# Mutating a minibinder against a Sneathiella transglycosylase

The target is a transglycosylase SLT domain-containing protein from Sneathiella.

Target sequence: MIIQDLRELIVRPTLDALGMGGVTAENLVLGTGLVETGFRHLRQIRGPAIGFYQCEPATYRDILRYLERRPDLSARIAPLIAGEGMPDVSQLVWNLKFATAICRLHYWRKPGAIPDNIAGQAAYWKTHYNTALGRGTVEKYISCARPLTEGNYR

Starting binder: MTKEEQKERIRKAMGMTPKQAAVYLRILLEARGLSPNYEFTEEEMDKILAEVKRILKEAANGNR

In silico complex, binder last:
Amino acid sequence: MIIQDLRELIVRPTLDALGMGGVTAENLVLGTGLVETGFRHLRQIRGPAIGFYQCEPATYRDILRYLERRPDLSARIAPLIAGEGMPDVSQLVWNLKFATAICRLHYWRKPGAIPDNIAGQAAYWKTHYNTALGRGTVEKYISCARPLTEGNYR
Amino acid sequence: MTKEEQKERIRKAMGMTPKQAAVYLRILLEARGLSPNYEFTEEEMDKILAEVKRILKEAANGNR
């Protein structure tokens, strides 16, 4: 129920606005949020990661450096920024569409096509998002993202 | 350059709306670790926009 609302009201519109959409990309972004926080907590950071997708500030600044070189993408993200506010790191905490866009851009820069199944996406998340030094596991991703297998994965 | 001059220069050079240009200016500043109040010189802005246009032309041919 809440997963489908997140997809339809937040994730799909955000990814479509970037030109980076599709069900496979939607599932990866939803799966990432599910394994990182379950979309239930804006946790106090044990490390530097913040928001529903647990993006690190250093990663966020890397993505801003990428956007500096891509004013076309910067223009697409502009409507997702609340009010007259600066697109700063604090919006990752309280602006879910902006946080979703940053999560998608993190993956957009990574090599390889997004796999079209949950096991492949778990490996993709582990490799590119959580990484070798992260504490998450492929098994945790699959467990947390299981609700997505009850809908379209393609 | 004043903030309004910088935004207008970006708007014209990149074909952006006023909001898009304002957001892009803030991205330029944040990405470089500069104060929100920093004002690029005309020379700095010229160099930034020239480099960005070159990169965009290359990216359009290569898709990423």

All structures and changes in binding described here are computed predictions, not measurements.

1. What does I27M do in the binder's second helix, where the isoleucine rests against the target's L67, E68 and S74? The mutant is predicted to bind far worse than the start. It cannot be placed reliably on the target, so there are no contacts to explain the drop.

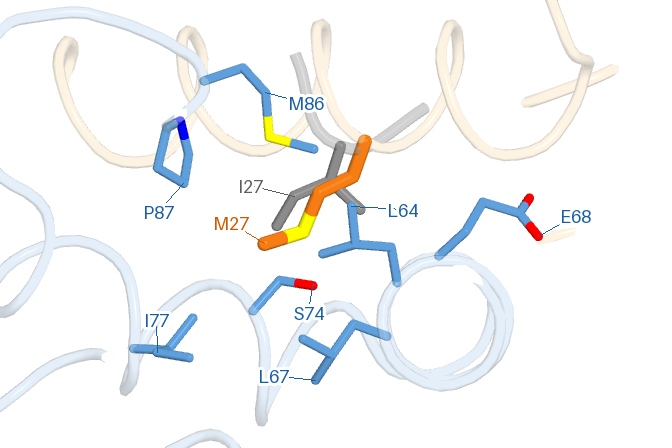
I27M near target residues L67, E68 and S74, with the old side chain in gray, the new one in orange and the target's residues in blue. Here and below, any dashes link polar atoms that lie close in one sampled model; the text follows the consensus of the predictions, so the two can differ.

2. How does V52G fare, removing a third-helix side chain that leans on the target's P71? It ranks far better and becomes the working design. G52 hardly reaches P71, but binder I55 now meets that proline, L56 meets target D72, and K19 hydrogen-bonds to the target's G83 backbone. Less bulk may let the helix settle closer.

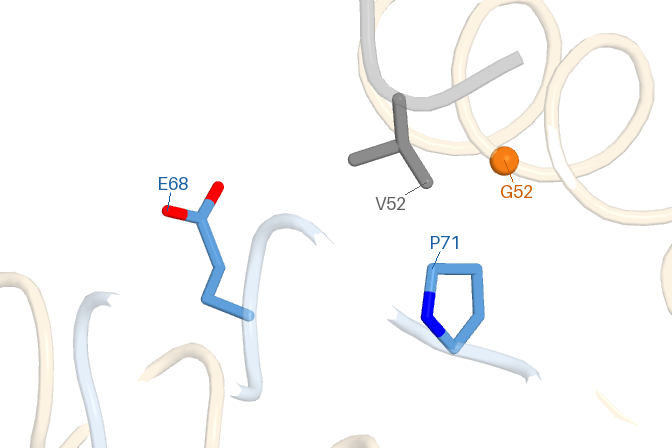
V52G beside target residues E68 and P71.

3. What happens with I27T, when the isoleucine now touches target L64, L67, E68 and S74? Predicted binding is far weaker. Of those partners threonine keeps only L67, and its hydroxyl probably suits this leucine-lined patch poorly.

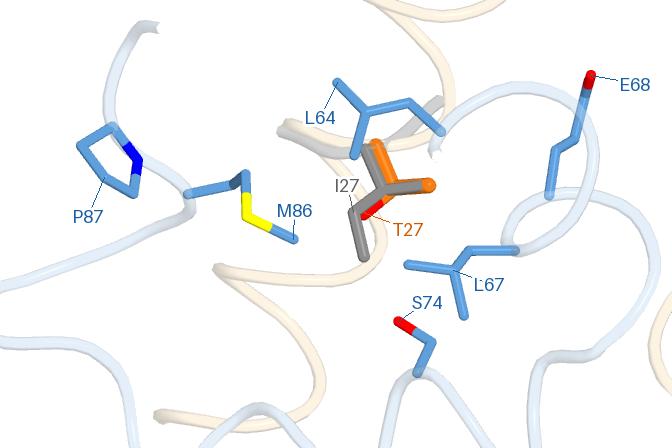
I27T among target residues L64, L67, E68 and S74.

4. In the third helix, L56 lies against the target's P71 and D72, so what does L56K do? It is computed to be unfavorable. Despite the nearby acid, lysine finds no lasting contact, which suggests that leucine's nonpolar packing is worth more here than a charge.

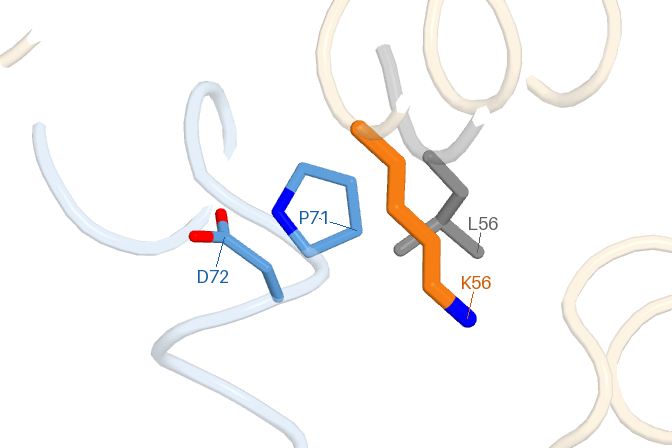
L56K beside target residues P71 and D72.

5. What about R26Y, replacing a second-helix arginine that lies along the target's loop at G85 and M86? This mutant is predicted to bind better and is carried forward. Tyrosine sits against target M86 and P87, whose nonpolar side chains plausibly welcome a ring.

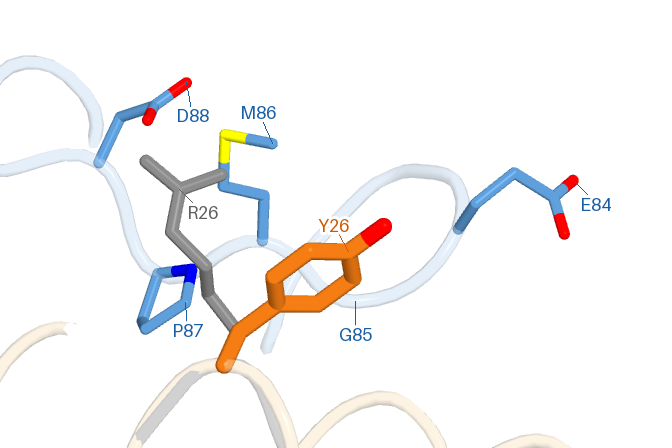
R26Y along the target loop that includes G85, M86 and P87.

6. How does M14L+I55F compare, given that first-helix M14 touches target P71 and third-helix I55 touches R69 and P71? The pair is predicted to stabilize the complex, and both mutations join the working design. L14 only grazes P71, while F55 keeps isoleucine's partners. The contacts offer no clear reason, and neither mutation can be credited alone.

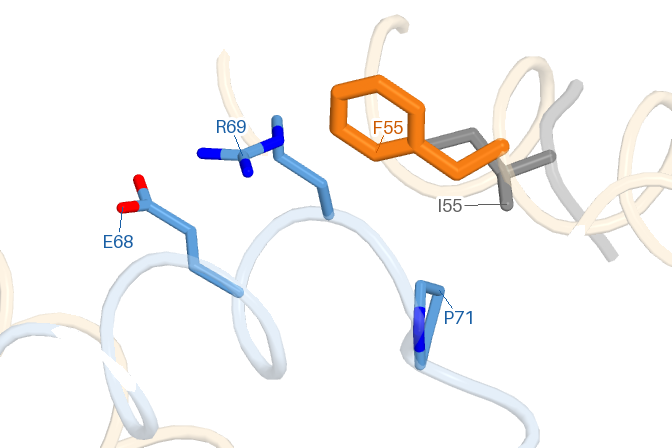
I55F beside target residues E68, R69 and P71.

7. Second-helix Q20 touches target A75 and A78 and hydrogen-bonds to the A75 backbone, so what follows from Q20E? The ranking is about the same, and Q20 stays. Glutamate cannot donate that hydrogen bond but still meets both alanines, so the bond may contribute little.

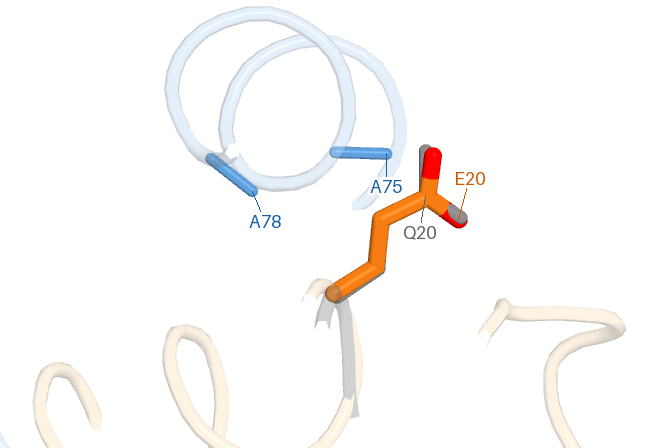
Q20E beside target residues A75 and A78.

8. What comes of Y24K, where the second-helix tyrosine covers target E68, P71 and S74 and hydrogen-bonds to the E68 backbone? It is predicted to destabilize the complex greatly. Lysine keeps the bond and the P71 contact but no longer packs against E68 or S74. The broad ring is probably what matters.

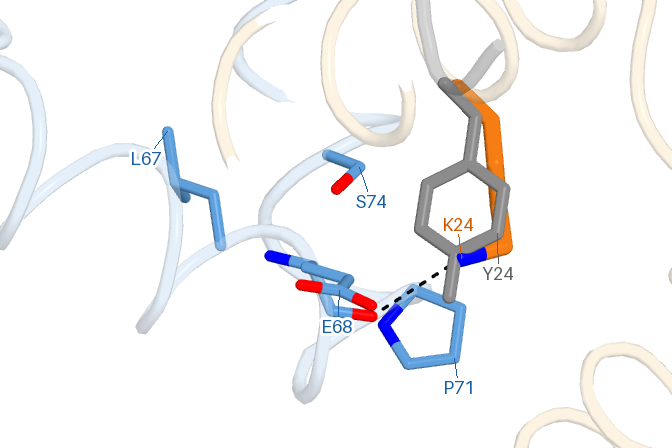
Y24K among target residues E68, P71 and S74.

9. Does A22T matter, at a second-helix alanine that just brushes target E84 and G85? Predicted binding is essentially unchanged, so alanine remains. Threonine only skims E84, as might be expected at the rim of the interface.

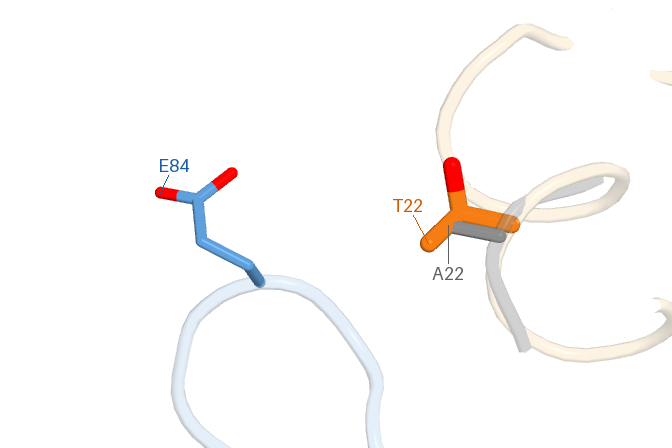
A22T near target residue E84.

10. What does G52L do, adding a side chain where glycine scarcely meets target P71? The mutant ranks worse. Leucine reaches target R69 and P71, but binder F55 loses P71, L56 loses target D72 and I27 loses target S74. The added bulk seems to push other residues off their partners.

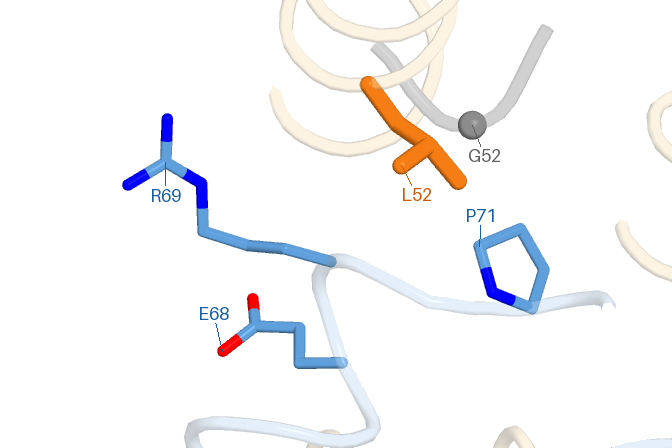
G52L beside target residues E68, R69 and P71.

11. How does I27M+R64K fare? Binder I27 contacts target L64, L67, E68 and S74, while the binder's last residue, R64, lies on target W108 and hydrogen-bonds to its backbone. The pair is predicted to bind more weakly. K64 preserves both interactions, whereas M27 gives up E68 and S74. That points toward methionine, though this mutant alone cannot separate the two.

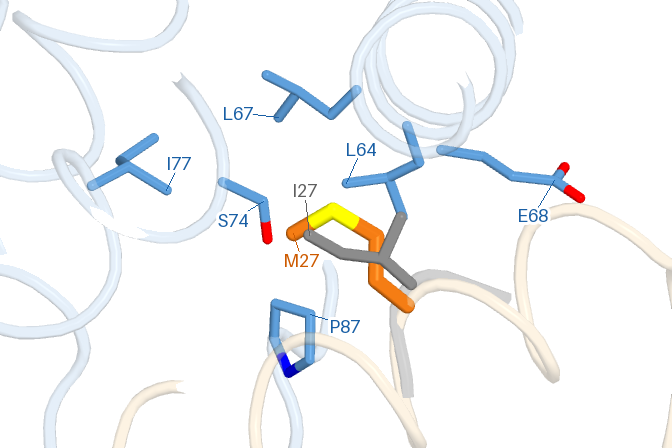
I27M among target residues L64, L67, E68 and S74.

12. Third-helix A59 sits against the target's D72, so what does A59K bring? The mutation is computed to be unfavorable. Lysine forms a salt bridge with D72 but also approaches the target's positive R76, and binder R64 loses its hydrogen bond to target W108. These costs may outweigh the new pairing.

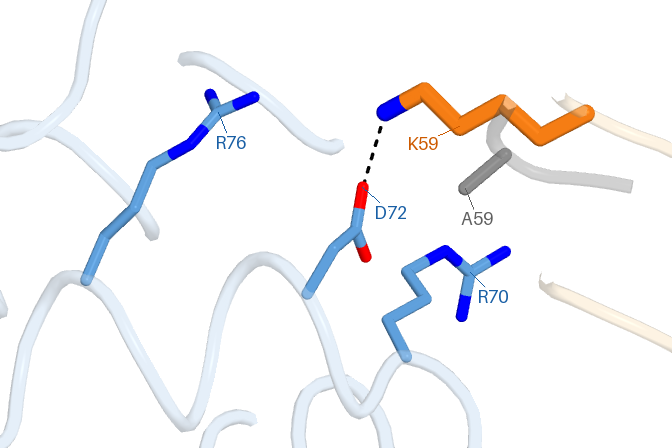
A59K near target residues R70, D72 and R76.

13. What if F55M replaces the ring that rests on target R69 and P71? It ranks about level with the working design, which keeps F55. Methionine reaches the same residues, so an aromatic ring appears optional here.

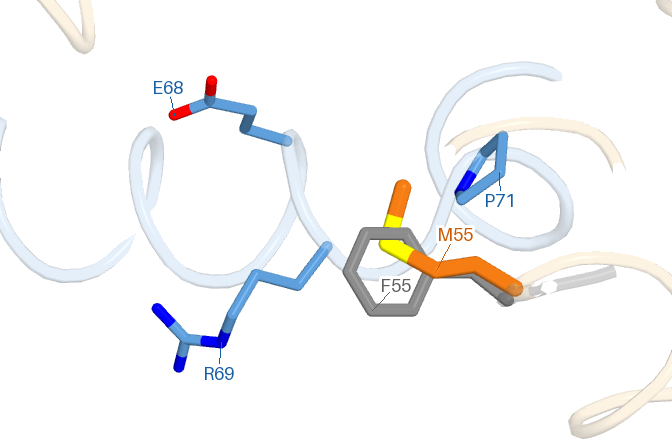
F55M beside target residues E68, R69 and P71.

14. How does I27F change things, putting a ring where isoleucine meets target L64, L67, E68 and S74? Computed binding hardly moves, and I27 is retained. Phenylalanine loses E68 but extends to target I81 and F98, and that extra hydrophobic contact may offset the loss.

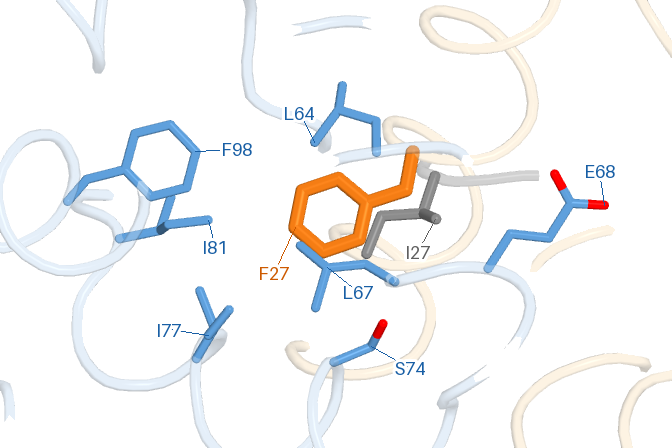
I27F among target residues L64, L67, S74, I81 and F98.

15. What does R64K do alone, at the terminal arginine that both touches and hydrogen-bonds to target W108? It is predicted to be neutral and is not adopted. Lysine makes the same interactions, which strengthens the case that I27M caused the drop when the two were paired.

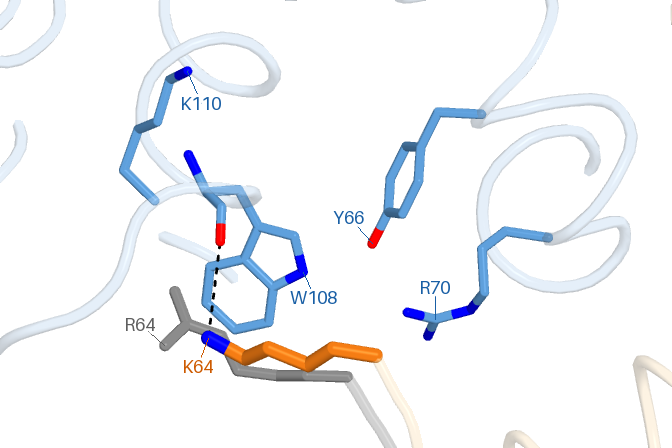
R64K near target residues Y66, W108 and K110.

16. What about I27V+F55R, with I27 set against target L64, L67, E68 and S74, and F55 against target R69 and P71? The pair ranks about the same, leaving the working design as it is. Valine loses only S74, and arginine keeps the ring's partners. Valine resembles threonine in shape, so polarity likely hurt I27T, although the designs also differ elsewhere.

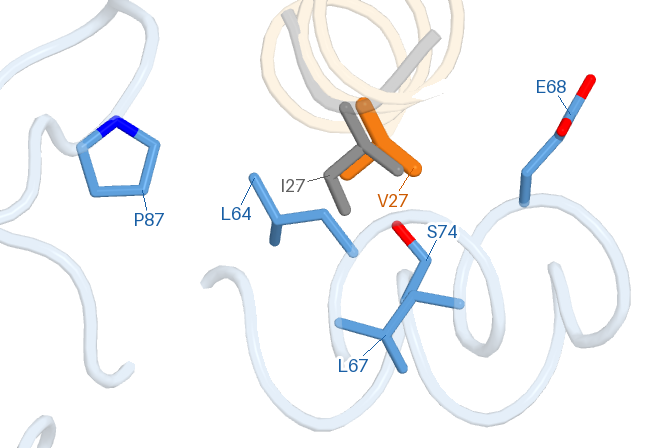
I27V among target residues L64, L67, E68 and S74.

17. How does G52F turn out, at the glycine that only grazes target P71? The mutant is predicted to bind worse. The ring makes little contact with P71 either, while binder A59 shifts from target D72 to R70. Bulk here may again disturb how the third helix sits.

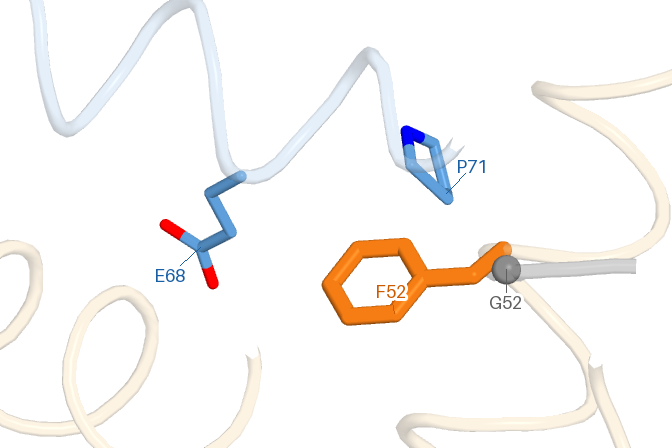
G52F beside target residues E68 and P71.

18. What does Y26N do to a position where tyrosine rests on target M86 and P87? Predicted binding holds steady, and Y26 stays. Asparagine keeps both partners, touches target G85 and hydrogen-bonds to the E84 and G85 backbone, perhaps making up for the missing ring.

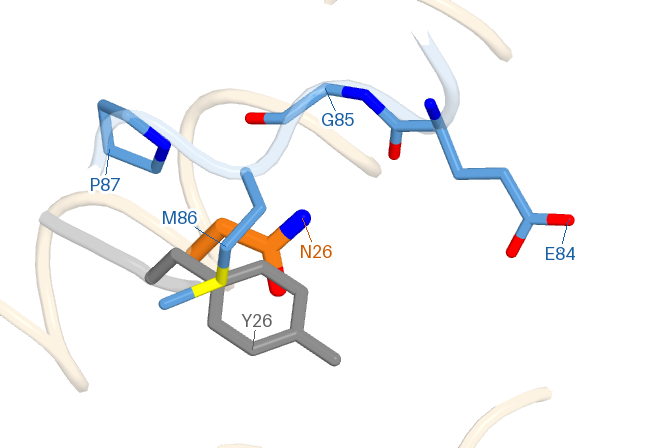
Y26N along target residues E84, G85, M86 and P87.

19. Second-helix K19 hydrogen-bonds to the target's I81 backbone, so what changes with K19H? The ranking is much the same, and lysine is kept. Histidine retains that bond, adds another to the target's A78 backbone and rests against A78. The contacts do not explain why these additions bring no gain.

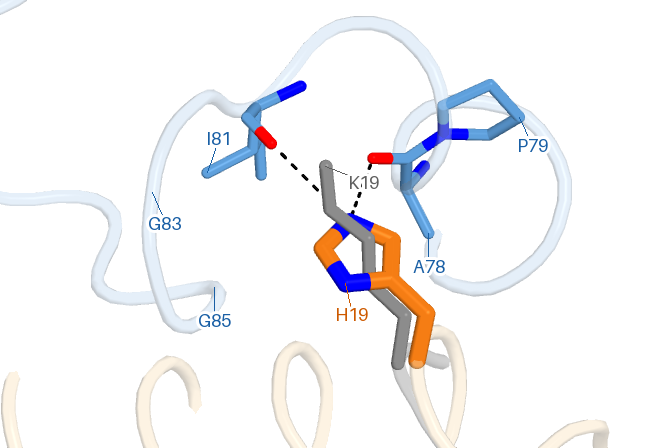
K19H near target residues A78, I81 and G83.

The best design overall is M14L+R26Y+V52G+I55F, which is predicted to bind far better than the start and has a confidently modelled interface.

Final binder: MTKEEQKERIRKALGMTPKQAAVYLYILLEARGLSPNYEFTEEEMDKILAEGKRFLKEAANGNR

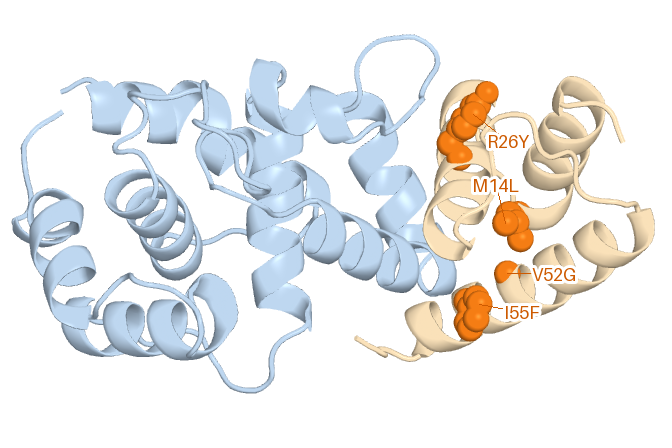
The final complex, with the target in pale blue, the binder in pale orange and side chains that differ from the start as orange spheres.

The predictions favor a binder whose second helix covers the target's L64, L67, E68 and S74 while its third helix fits around P71 and D72. On the second helix, they favor tyrosine over lysine at position 24 and a well-fitting hydrophobic residue at 27. Isoleucine and phenylalanine both serve there, as does valine alongside F55R, while threonine and methionine are best avoided. Binder position 26 faces the target's M86 loop, where tyrosine ranks above arginine and asparagine does about as well as tyrosine.

On the third helix, the predictions favor glycine at 52 over valine, leucine or phenylalanine, apparently because it leaves room for its neighbors to pack. Position 55 accepts several large side chains, while leucine at 56 and alanine at 59 are each preferred to lysine. Avoid bulk at 52 and lysines aimed at the target's D72, since even a new contact or salt bridge there can come with weaker predicted binding.